The starting design is an antibody Fv directed at TusB, a sulfurtransferase complex subunit from Halobacteria.

Target: MLYLIDEPMADIGLRTAAGDPEAVVVLLQDGVYLTPEIDADLYAVEKDVAVRGVDLPTEIESVSYDAVVELIVENEVKNFA

Starting design: VH: EVQLVQSGAEVKKPGESLKISCKGSGYTSTGLYVHWVRQAPGQRLEWMGSINRHSGVPAYNQKFKDRFVFSLDTSVSTAYLQISSLKAEDTAVYYCARYVSFRRYYWGQGTTVTVSS VL: DIQMTQSPSSVSASVGDRVTITCSASQGSYDNLNWYQQKPGKAPKLLIYHASKLKSGVPSRFSGSGSGTDFTLTISSLQPEDFATYYCQYRILLPATFGGGTKLEIK

Backbone model:
């Protein structure tokens, strides 16, 4: 399951993703400030990271919006943005 | 570890049919599509199309919309490629693949199909 | 449909050599280009995604570059295990398009 996470809905979104052993999480907008401690593939939108000056931990890979579209096409999506 | 395990090699005559299976093992509940890719001897990889694992709706590359049918049996986590009215040009290795994330790319081992008289 | 032109079709090189393989798309503005290594009788193995991002576990001698329509795969110091056919794949939604391949042979 692909989880799109912005800060306002992050609590519900990340709790839902934590229950999914095959979760793929994309942090976007203010969601890029978060450092989720869940067992998932974690991504953050590079434009949102750069604009906010965020230093990503090594567990979170920076990706373009084009890469996010590629994930969206390949997965069932739950939107918490 | 997640694996895609395909059925064994097939030797067929023109006009016959075959059905290749692709079974997911490990934890494979994510990823919406199973993709099918063909590689004829000495040729490039060709994307044949995909099937939505949730809806069961296939999408075919225009080149492969005839004689090729994608299907699912979700009760056993298995996708199928059926080829009818086999031709010698169908001789190839057929792969299934799943693209879940940039870190979780899965390919089956391939199924060699030989069509000869 | 986007067509991929991959060159050279084959290359012969020695261990330790620097090898460069190119791939050109007939059109495009996205960097959704993957590089695969395929050994005989094996499924393709992803090396590089999004033109330049190295997949985990792939040796650092492999690198990718380019954007738009023109892309390169470089092996900085060829090793014996790098004998394979290399394919680019340009992926904009569907259909995904593969290059014709480059067979890398050791002298």
């Amino acid at each position: 399951m692909l989880y799109l996470i912005d800060e306002p809905m992050a609590d519900i979104g990340l709790r839902t993703a934590a229950g999914d052993p095959e979760a793929v999480v994309v942090l976007l907008q203010d969601g890029v400030y978060l450092t989720p401690e869940i067992d998932a593939d974690l991504y953050a939108v590079e434009k949102d990271v750069a604009v906010r000056g965020v230093d990503l931990p090594t567990e979170i890979e920076s990706v373009s919006y084009d890469a996010v579209v590629e994930l969206i096409v390949e997965n069932e999506v739950k939107n918490f943005a | 570890e997640v694996q895609l395990v395909q059925s064994g090699a097939e030797v067929k005559k023109p006009g016959e049919s075959l059905k290749i299976s692709c079974k997911g093992s490990g934890y494979t509940s994510t990823g919406l599509y199973v993709h099918w890719v063909r590689q004829a001897p000495g040729q490039r990889l060709e994307w044949m199309g995909s099937i939505n694992r949730h809806s069961g709706v296939p999408a075919y590359n225009q080149k492969f919309k005839d004689r090729f049918v994608f299907s699912l049996d979700t009760s056993v986590s298995t996708a199928y490629l059926q080829i009818s009215s086999l031709k010698a040009e169908d001789t190839a290795v057929y792969y299934c693949a799943r693209y879940v994330s940039f870190r979780r790319y899965y390919w089956g081992q391939g199924t060699t199909v030989t069509v000869s008289s | 449909d986007i067509q991929m032109t991959q060159s050279p079709s084959s290359v012969s090189a020695s261990v330790g050599d620097r090898v460069t393989i190119t791939c050109s798309a007939s059109q495009g503005s996205y960097d959704n280009l993957n590089w695969y290594q395929q050994k005989p009788g094996k499924a393709p193995k992803l090396l590089i995604y999004h033109a330049s991002k190295l997949k985990s576990g792939v040796p650092s001698r492999f690198s990718g570059s380019g954007s738009g329509t023109d892309f390169t795969l470089t092996i900085s110091s060829l090793q014996p295990e790098d004998f394979a056919t290399y394919y680019c794949q340009y992926r904009i939604l569907l259909p995904a398009t593969f290059g014709g391949g480059t067979k890398l042979e050791i002298k």

Every structure and binding effect described here comes from computation, and none has been measured. Binder residues are marked HC (heavy chain) or LC (light chain), and unmarked residues belong to the target. Numbering runs sequentially along each chain.

The Fv sits across a target helix and the neighbouring strands. In CDR-H3, HC Phe102 lies between strand residue Tyr43 and helix residues Ala67, Glu70 and Leu71, while HC Arg103 and HC Arg104 pair with Glu61 and Asp41. CDR-H1 reaches from Glu22 to the end of the helix and on to Glu76. The light chain meets the helix and the strand around Glu61.

## Round 1

Problem: HC His35 hydrogen-bonds to Glu74, while HC Ser101 touches Val24 and hydrogen-bonds to Asp41. What follows from HC His35 to Arg with HC Ser101 to Phe?

Solution: The variant underperforms the start in silico and has no reliable docked structure. Both replacements are larger, so either may crowd a snug polar site.

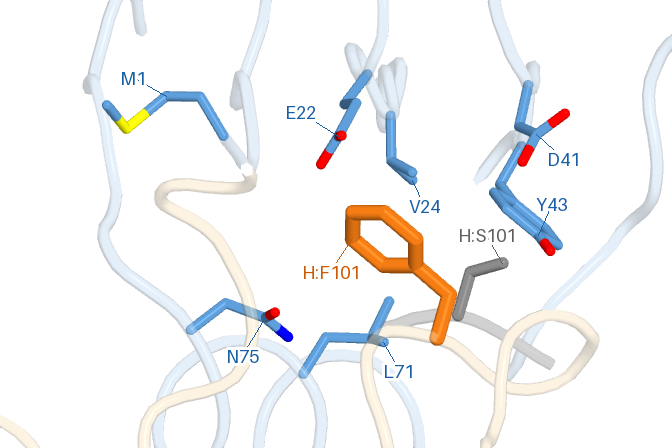
HC Ser101 to Phe near Val24, Asp41 and Tyr43, with the old side chain gray, the new one orange and target residues blue. These views use one predicted model apiece and draw its polar contacts as dashes; the text counts only contacts that most of the models share.

## Round 2

Problem: HC Tyr99 rests against Glu74, and HC Phe102 sits between Tyr43 and the helix. How do HC Tyr99 to Lys and HC Phe102 to Trp fare?

Solution: Predicted binding is about unchanged, and the start remains the running best. The lysine forms a salt bridge with Glu70, and the tryptophan keeps the same packing partners. Hydrogen bonds to Tyr43 and Glu22 disappear, perhaps cancelling the gain.

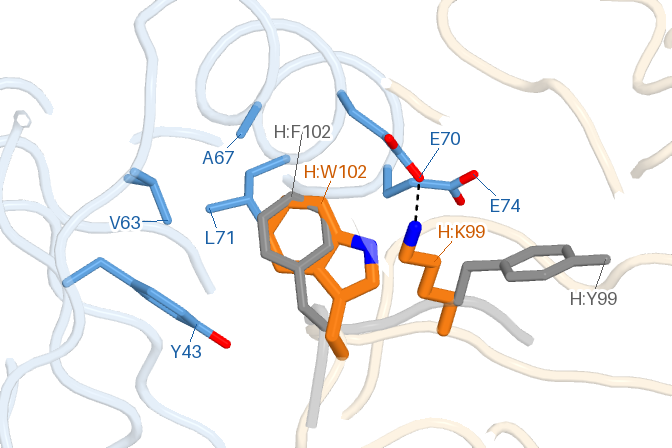
HC Phe102 to Trp and HC Tyr99 to Lys, with Tyr43, Glu70, Leu71 and Glu74.

## Round 3

Problem: HC Gly31 bonds to Asn75 through its backbone, HC Tyr105 has no lasting target contact, and LC Arg91 pairs with Glu70 and Glu74. What about HC Gly31 to Ser, HC Tyr105 to Val and LC Arg91 to Ile?

Solution: This combination is predicted to weaken binding, and its placement is uncertain. Isoleucine cannot offset the glutamates' charge, a plausible cause, though the other mutations may contribute.

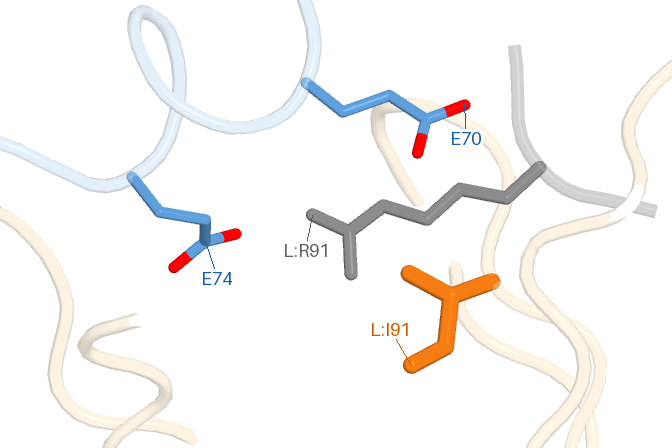
LC Arg91 to Ile beside Glu70 and Glu74.

## Round 4

Problem: The backbone of HC Thr28 bonds to Glu22, HC Tyr99 touches Glu74, and LC Arg91 bridges Glu70 and Glu74. What comes of HC Thr28 to Phe, HC Tyr99 to Asn and LC Arg91 to Tyr?

Solution: The design underperforms in silico, without a dependable model of the complex. Tyrosine can donate a hydrogen bond but is neutral, so lost charge pairing is again a suspect.

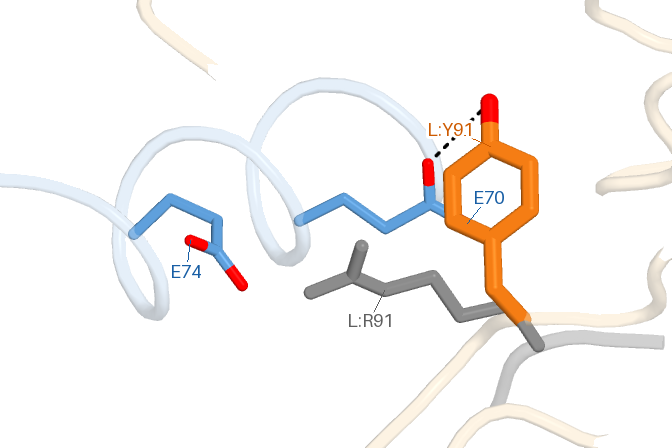
LC Arg91 to Tyr beside Glu70 and Glu74.

## Round 5

Problem: In CDR-H1, HC Tyr27 leans on Pro21 and Glu22, and the backbone of HC Gly31 bonds to Asn75. What do HC Tyr27 to Met and HC Gly31 to Gln do?

Solution: Together they are predicted to strengthen binding, and both enter the running best. The methionine only grazes Glu22, while the glutamine hydrogen-bonds to the Glu76 backbone. HC Thr30 releases Glu22, but HC Arg98 now forms a salt bridge with it, as HC Arg103 does with Asp41. Better charge pairing may explain the gain.

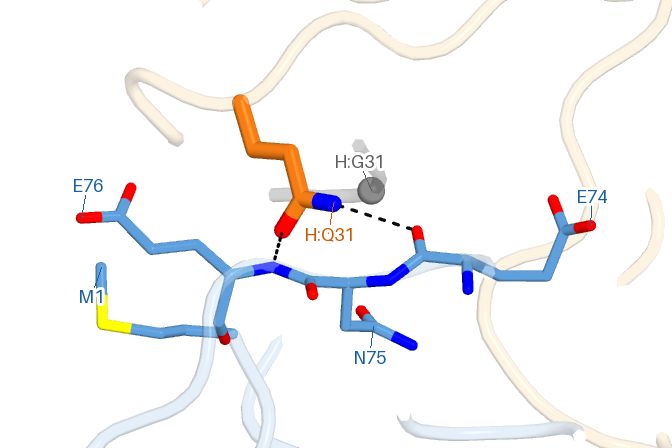
HC Gly31 to Gln near Asn75 and Glu76, with the old binder overlaid on the new pose.

## Round 6

Problem: HC Met27 skims Glu22. LC Leu93 covers Val69, Glu70 and Val73, and its backbone bonds to Glu70. How do HC Met27 to Tyr and LC Leu93 to Ser compare?

Solution: They underperform the running best in silico. The tyrosine regains Pro21 and Glu22, but the serine makes no lasting contact. Uncovering the helix valines may be costly, as may undoing part of round 5.

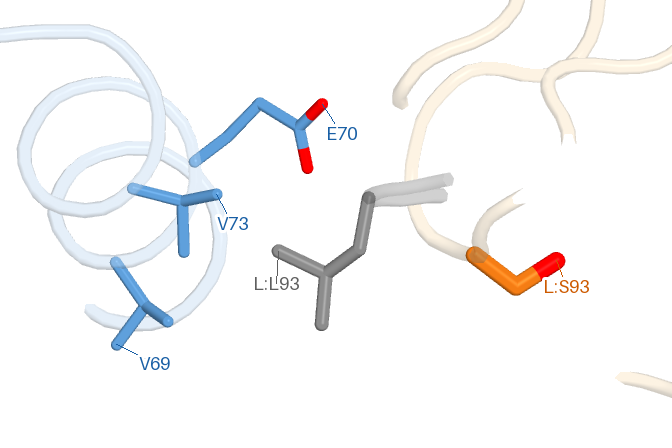
LC Leu93 to Ser beside Val69, Glu70 and Val73.

## Round 7

Problem: HC Phe102 contacts Tyr43, Ala67, Glu70 and Leu71, while LC Tyr30 touches Asp66 and hydrogen-bonds to Glu70. What results from HC Phe102 to Tyr with LC Tyr30 to Leu?

Solution: The pair is predicted to weaken binding. The new tyrosine bonds to the Ala67 backbone and the leucine still touches Asp66, but both positions lose Glu70. That looser hold on the helix may be responsible.

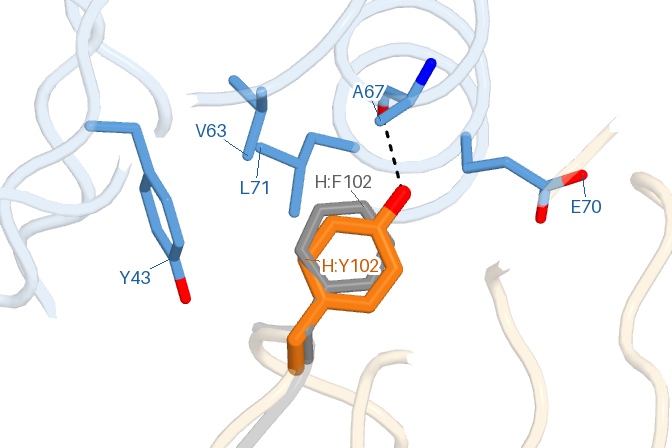
HC Phe102 to Tyr among Tyr43, Ala67, Glu70 and Leu71.

## Round 8

Problem: HC Tyr99 lies against Glu74, and LC Arg91 pairs with Glu70 and Glu74. What happens with HC Tyr99 to Lys and LC Arg91 to Lys?

Solution: The variant underperforms by a wide margin in silico and yields no trustworthy complex. HC Lys99 is tolerated in round 2, in a different background, so suspicion falls on LC Lys91. Charge alone may not replace arginine's reach and broad hydrogen-bonding group.

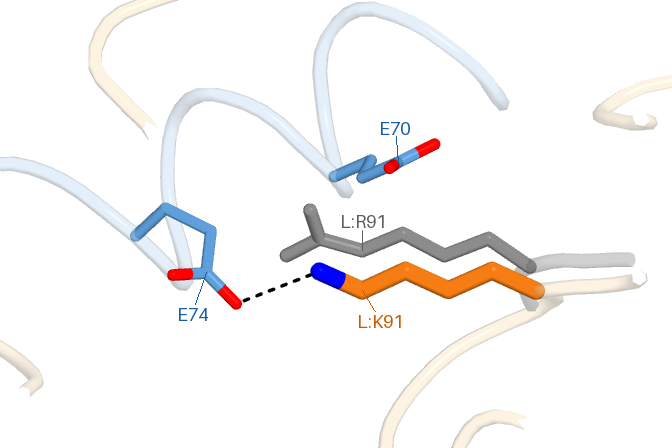
LC Arg91 to Lys beside Glu70 and Glu74.

## Round 9

Problem: HC Phe102 spans Tyr43 and the helix, and framework residue LC Tyr49 hydrogen-bonds to Glu61. What is the effect of HC Phe102 to Leu and LC Tyr49 to Leu?

Solution: Predicted binding weakens sharply, and the docking is unresolved. Leucine may underfill the space at HC 102, and at LC 49 it has no hydroxyl to offer Glu61.

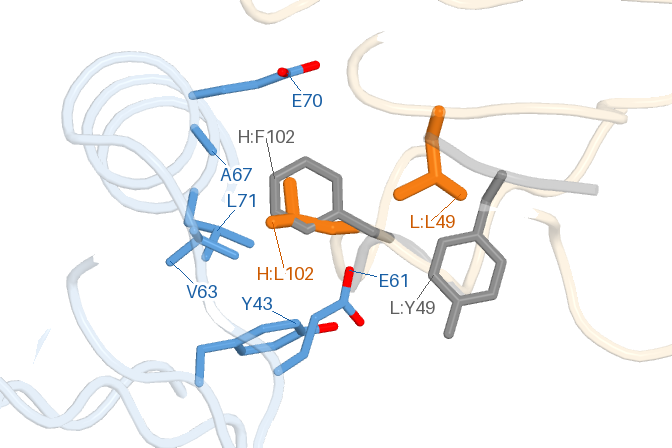
HC Phe102 to Leu and LC Tyr49 to Leu, with Tyr43, Glu61, Ala67 and Leu71.

## Round 10

Problem: HC Phe102 nestles against Tyr43, Ala67, Glu70 and Leu71, whereas LC Leu94 just brushes Glu74. Where do HC Phe102 to Ser and LC Leu94 to Lys lead?

Solution: This design greatly underperforms in silico, with no convincing placement. Serine would leave a largely hydrophobic site unfilled, the likelier cause, although the lysine is not tested alone.

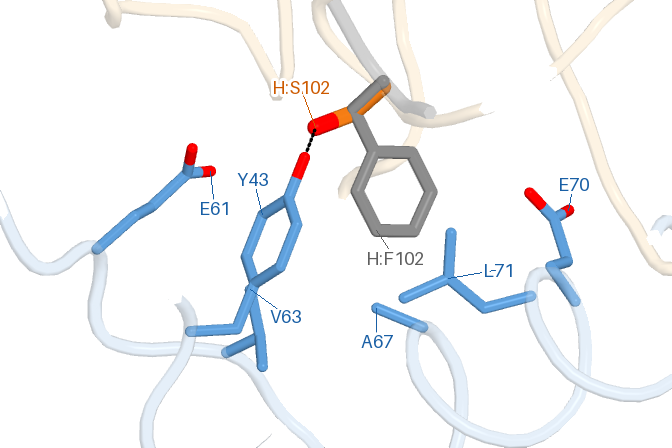
HC Phe102 to Ser among Tyr43, Ala67, Glu70 and Leu71.

## Round 11

Problem: LC Lys53 in CDR-L2 rests on Glu61, and LC Leu94 in CDR-L3 grazes Glu74. How do LC Lys53 to Arg and LC Leu94 to Gly perform?

Solution: They outperform the running best in silico and are carried forward. The arginine forms a salt bridge with Glu61, a likely contributor, while the glycine only skims the helix. The HC Phe102 backbone regains its bond to Tyr43, though LC Arg91 loses its bridge to Glu70.

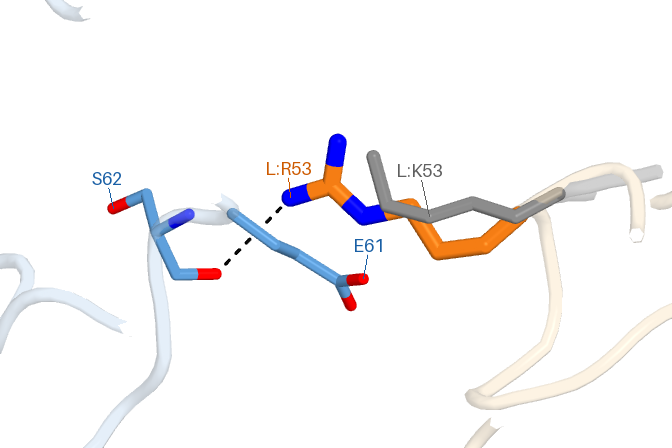
LC Lys53 to Arg beside Glu61 and Ser62.

## Round 12

Problem: HC Thr28 touches Pro21 and hydrogen-bonds to Glu22, and HC Phe102 holds Tyr43 and the helix. What about HC Thr28 to Asn with HC Phe102 to Asn?

Solution: Binding is predicted to weaken greatly, and no reliable complex emerges. A small polar amide probably cannot replace the ring's packing, consistent with rounds 9 and 10.

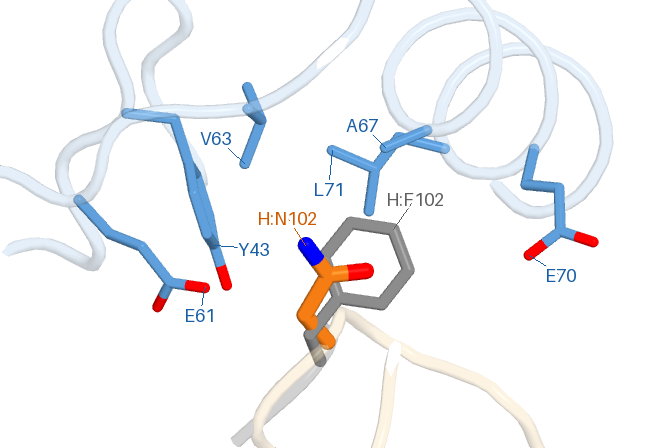
HC Phe102 to Asn among Tyr43, Ala67, Glu70 and Leu71.

## Round 13

Problem: HC Gln31 now lightly touches Glu74 and Asn75, and HC Tyr99 lightly touches Glu74. What do HC Gln31 to Gly and HC Tyr99 to Phe change?

Solution: The result underperforms in silico, although both positions keep their faint contacts. HC Ser101 loses packing with Asp41 and Tyr43, and HC Phe102 loses its backbone bond to Tyr43. The effect may therefore be indirect, through the seating of CDR-H3.

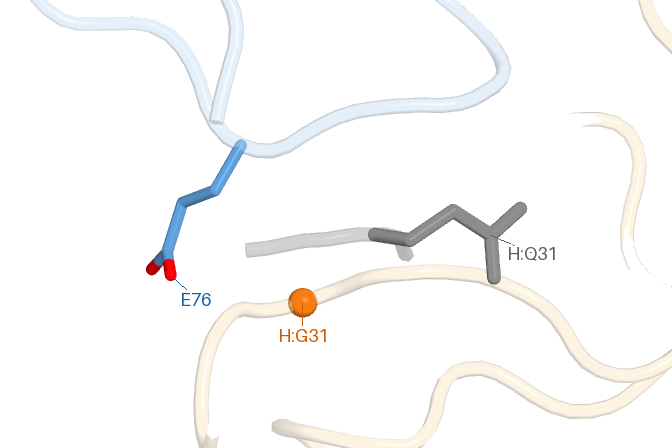
HC Gln31 to Gly near Glu76, with the old binder overlaid on the new pose.

## Round 14

Problem: HC His54 in CDR-H2 has no lasting target contact, LC His50 grazes Glu61 and Val63, and LC Ile92 grazes Glu70. What comes of HC His54 to Tyr, LC His50 to Met and LC Ile92 to Gln?

Solution: The trio is predicted to strengthen binding and joins the running best. The tyrosine lies against Glu76 and hydrogen-bonds to it, while both LC replacements make only light contact. HC Gln31 bonds to the Glu76 backbone, and HC Arg103 pairs with Glu61. A firmer grip on these glutamates may be the reason, though no mutation is isolated.

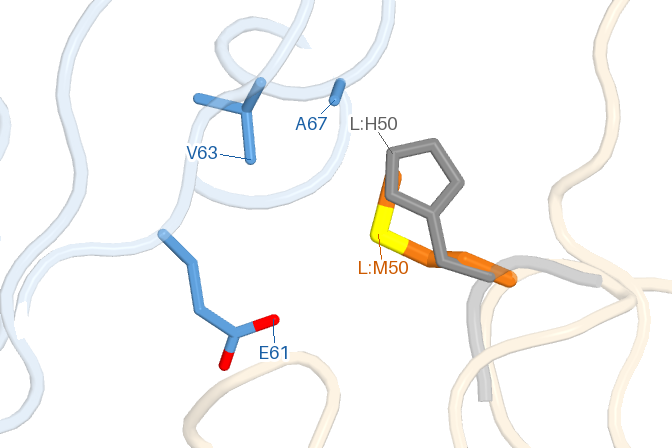
LC His50 to Met near Glu61, Val63 and Ala67.

## Round 15

Problem: HC His35 hydrogen-bonds to Glu74, while HC Val100 touches Glu22 and bonds through its backbone to Asn75. How do HC His35 to Glu and HC Val100 to Gln fare?

Solution: They fall far short of the running best in silico. The glutamine adds a bond to Asn75, but the new glutamate makes no lasting contact and is probably repelled by Glu74. HC Arg104 also loses its bridge to Asp41.

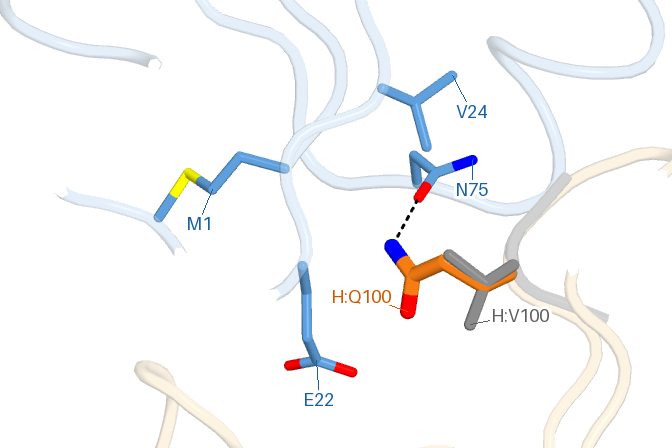
HC Val100 to Gln near Glu22, Val24 and Asn75.

## Round 16

Problem: HC Tyr33 covers Val73 and Glu74, and HC Tyr54 touches and hydrogen-bonds to Glu76. What follows from HC Tyr33 to Met with HC Tyr54 to Asn?

Solution: The variant roughly matches the running best in silico and is not adopted. The methionine keeps Glu74 and the asparagine still bonds to Glu76, suggesting that neither ring is essential.

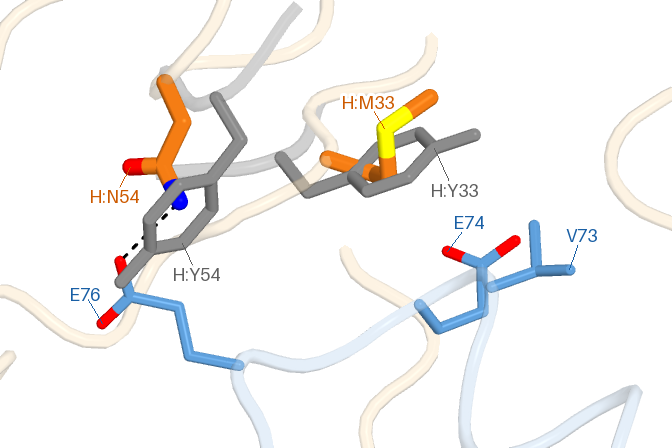
HC Tyr33 to Met and HC Tyr54 to Asn, with Val73, Glu74 and Glu76.

## Round 17

Problem: LC Arg53 pairs with Glu61 and bonds to the Ser62 backbone, while the LC Leu93 backbone bonds to Glu70. What do LC Arg53 to Asn and LC Leu93 to Pro do?

Solution: A large drop in binding is predicted. The neutral asparagine only brushes Glu61. The proline touches Val69 but has no backbone NH to offer Glu70. Both losses probably matter, even though LC Arg91 regains its bridge to Glu70.

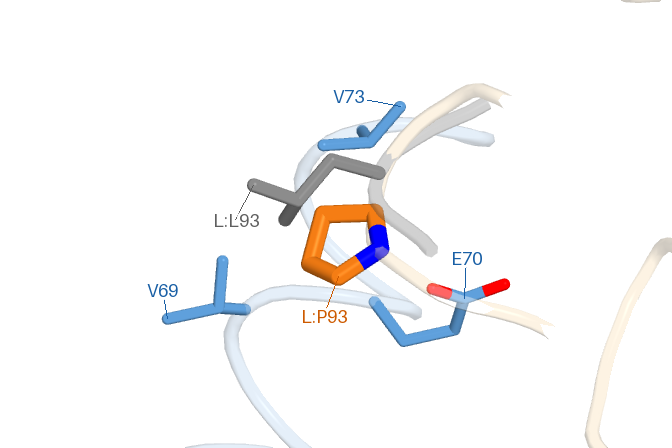
LC Leu93 to Pro beside Val69, Glu70 and Val73.

## Round 18

Problem: HC Tyr33 lies on Val73 and Glu74, and LC Tyr30 on Asp66 and Glu70. What results from HC Tyr33 to Val and LC Tyr30 to Trp?

Solution: Predicted binding holds about level, and the running best stands. The valine retains Glu74 and the tryptophan keeps both partners, so these positions seem to allow some variation in size.

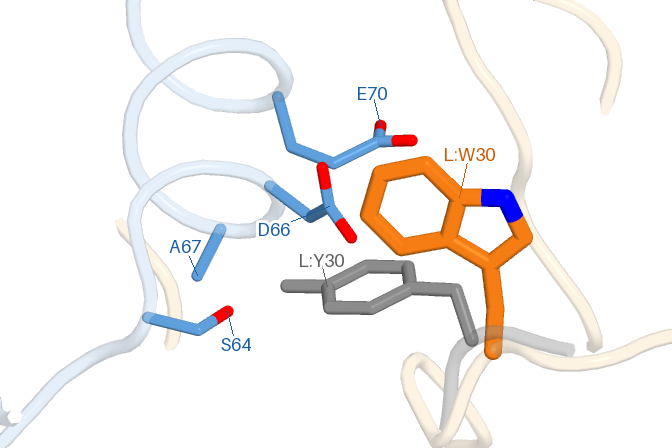
LC Tyr30 to Trp beside Asp66 and Glu70.

## The final design and what the target asks for

The overall best is the round 14 design, which far outperforms the start in silico and has a confidently modelled interface. It carries HC Tyr27 to Met, HC Gly31 to Gln, HC His54 to Tyr, LC His50 to Met, LC Lys53 to Arg, LC Ile92 to Gln and LC Leu94 to Gly.

Final design: VH: EVQLVQSGAEVKKPGESLKISCKGSGMTSTQLYVHWVRQAPGQRLEWMGSINRYSGVPAYNQKFKDRFVFSLDTSVSTAYLQISSLKAEDTAVYYCARYVSFRRYYWGQGTTVTVSS VL: DIQMTQSPSSVSASVGDRVTITCSASQGSYDNLNWYQQKPGKAPKLLIYMASRLKSGVPSRFSGSGSGTDFTLTISSLQPEDFATYYCQYRQLGPATFGGGTKLEIK

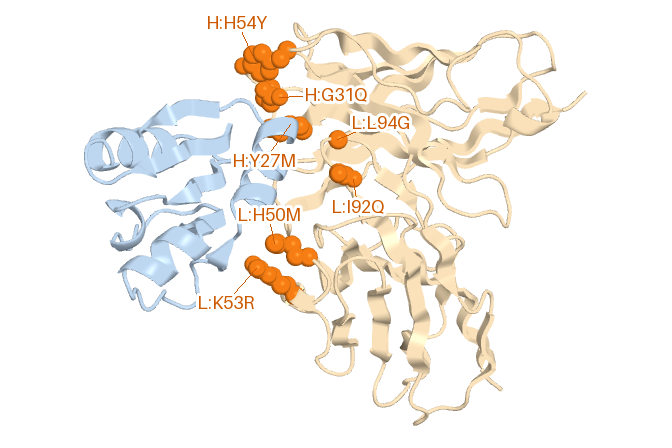
The final complex, with the target pale blue, the binder pale orange and side chains that differ from the start as orange spheres.

Because mutations always come in groups, preferences at individual positions are inferences. The predictions favor a large hydrophobic ring, Phe or possibly Trp, at HC 102, between Tyr43, Ala67 and Leu71. Around it they favor arginines facing acids: HC Arg98 at Glu22, HC Arg103 and HC Arg104 at Asp41, LC Arg53 at Glu61 and LC Arg91 at Glu74.

Hydrogen-bond donors complete the modelled interface: HC His35 for Glu74, HC Ser101 for Asp41, LC Tyr49 for Glu61, and HC Gln31 with Tyr or Asn at HC 54 for Glu76. Leucine suits LC 93, an aromatic ring suits LC 30, and HC 33 appears flexible.

The predictions disfavor smaller side chains at HC 102, replacing LC Arg91 even with lysine, an acid facing Glu74, serine or proline at LC 93, and removing the positive charge at LC 53.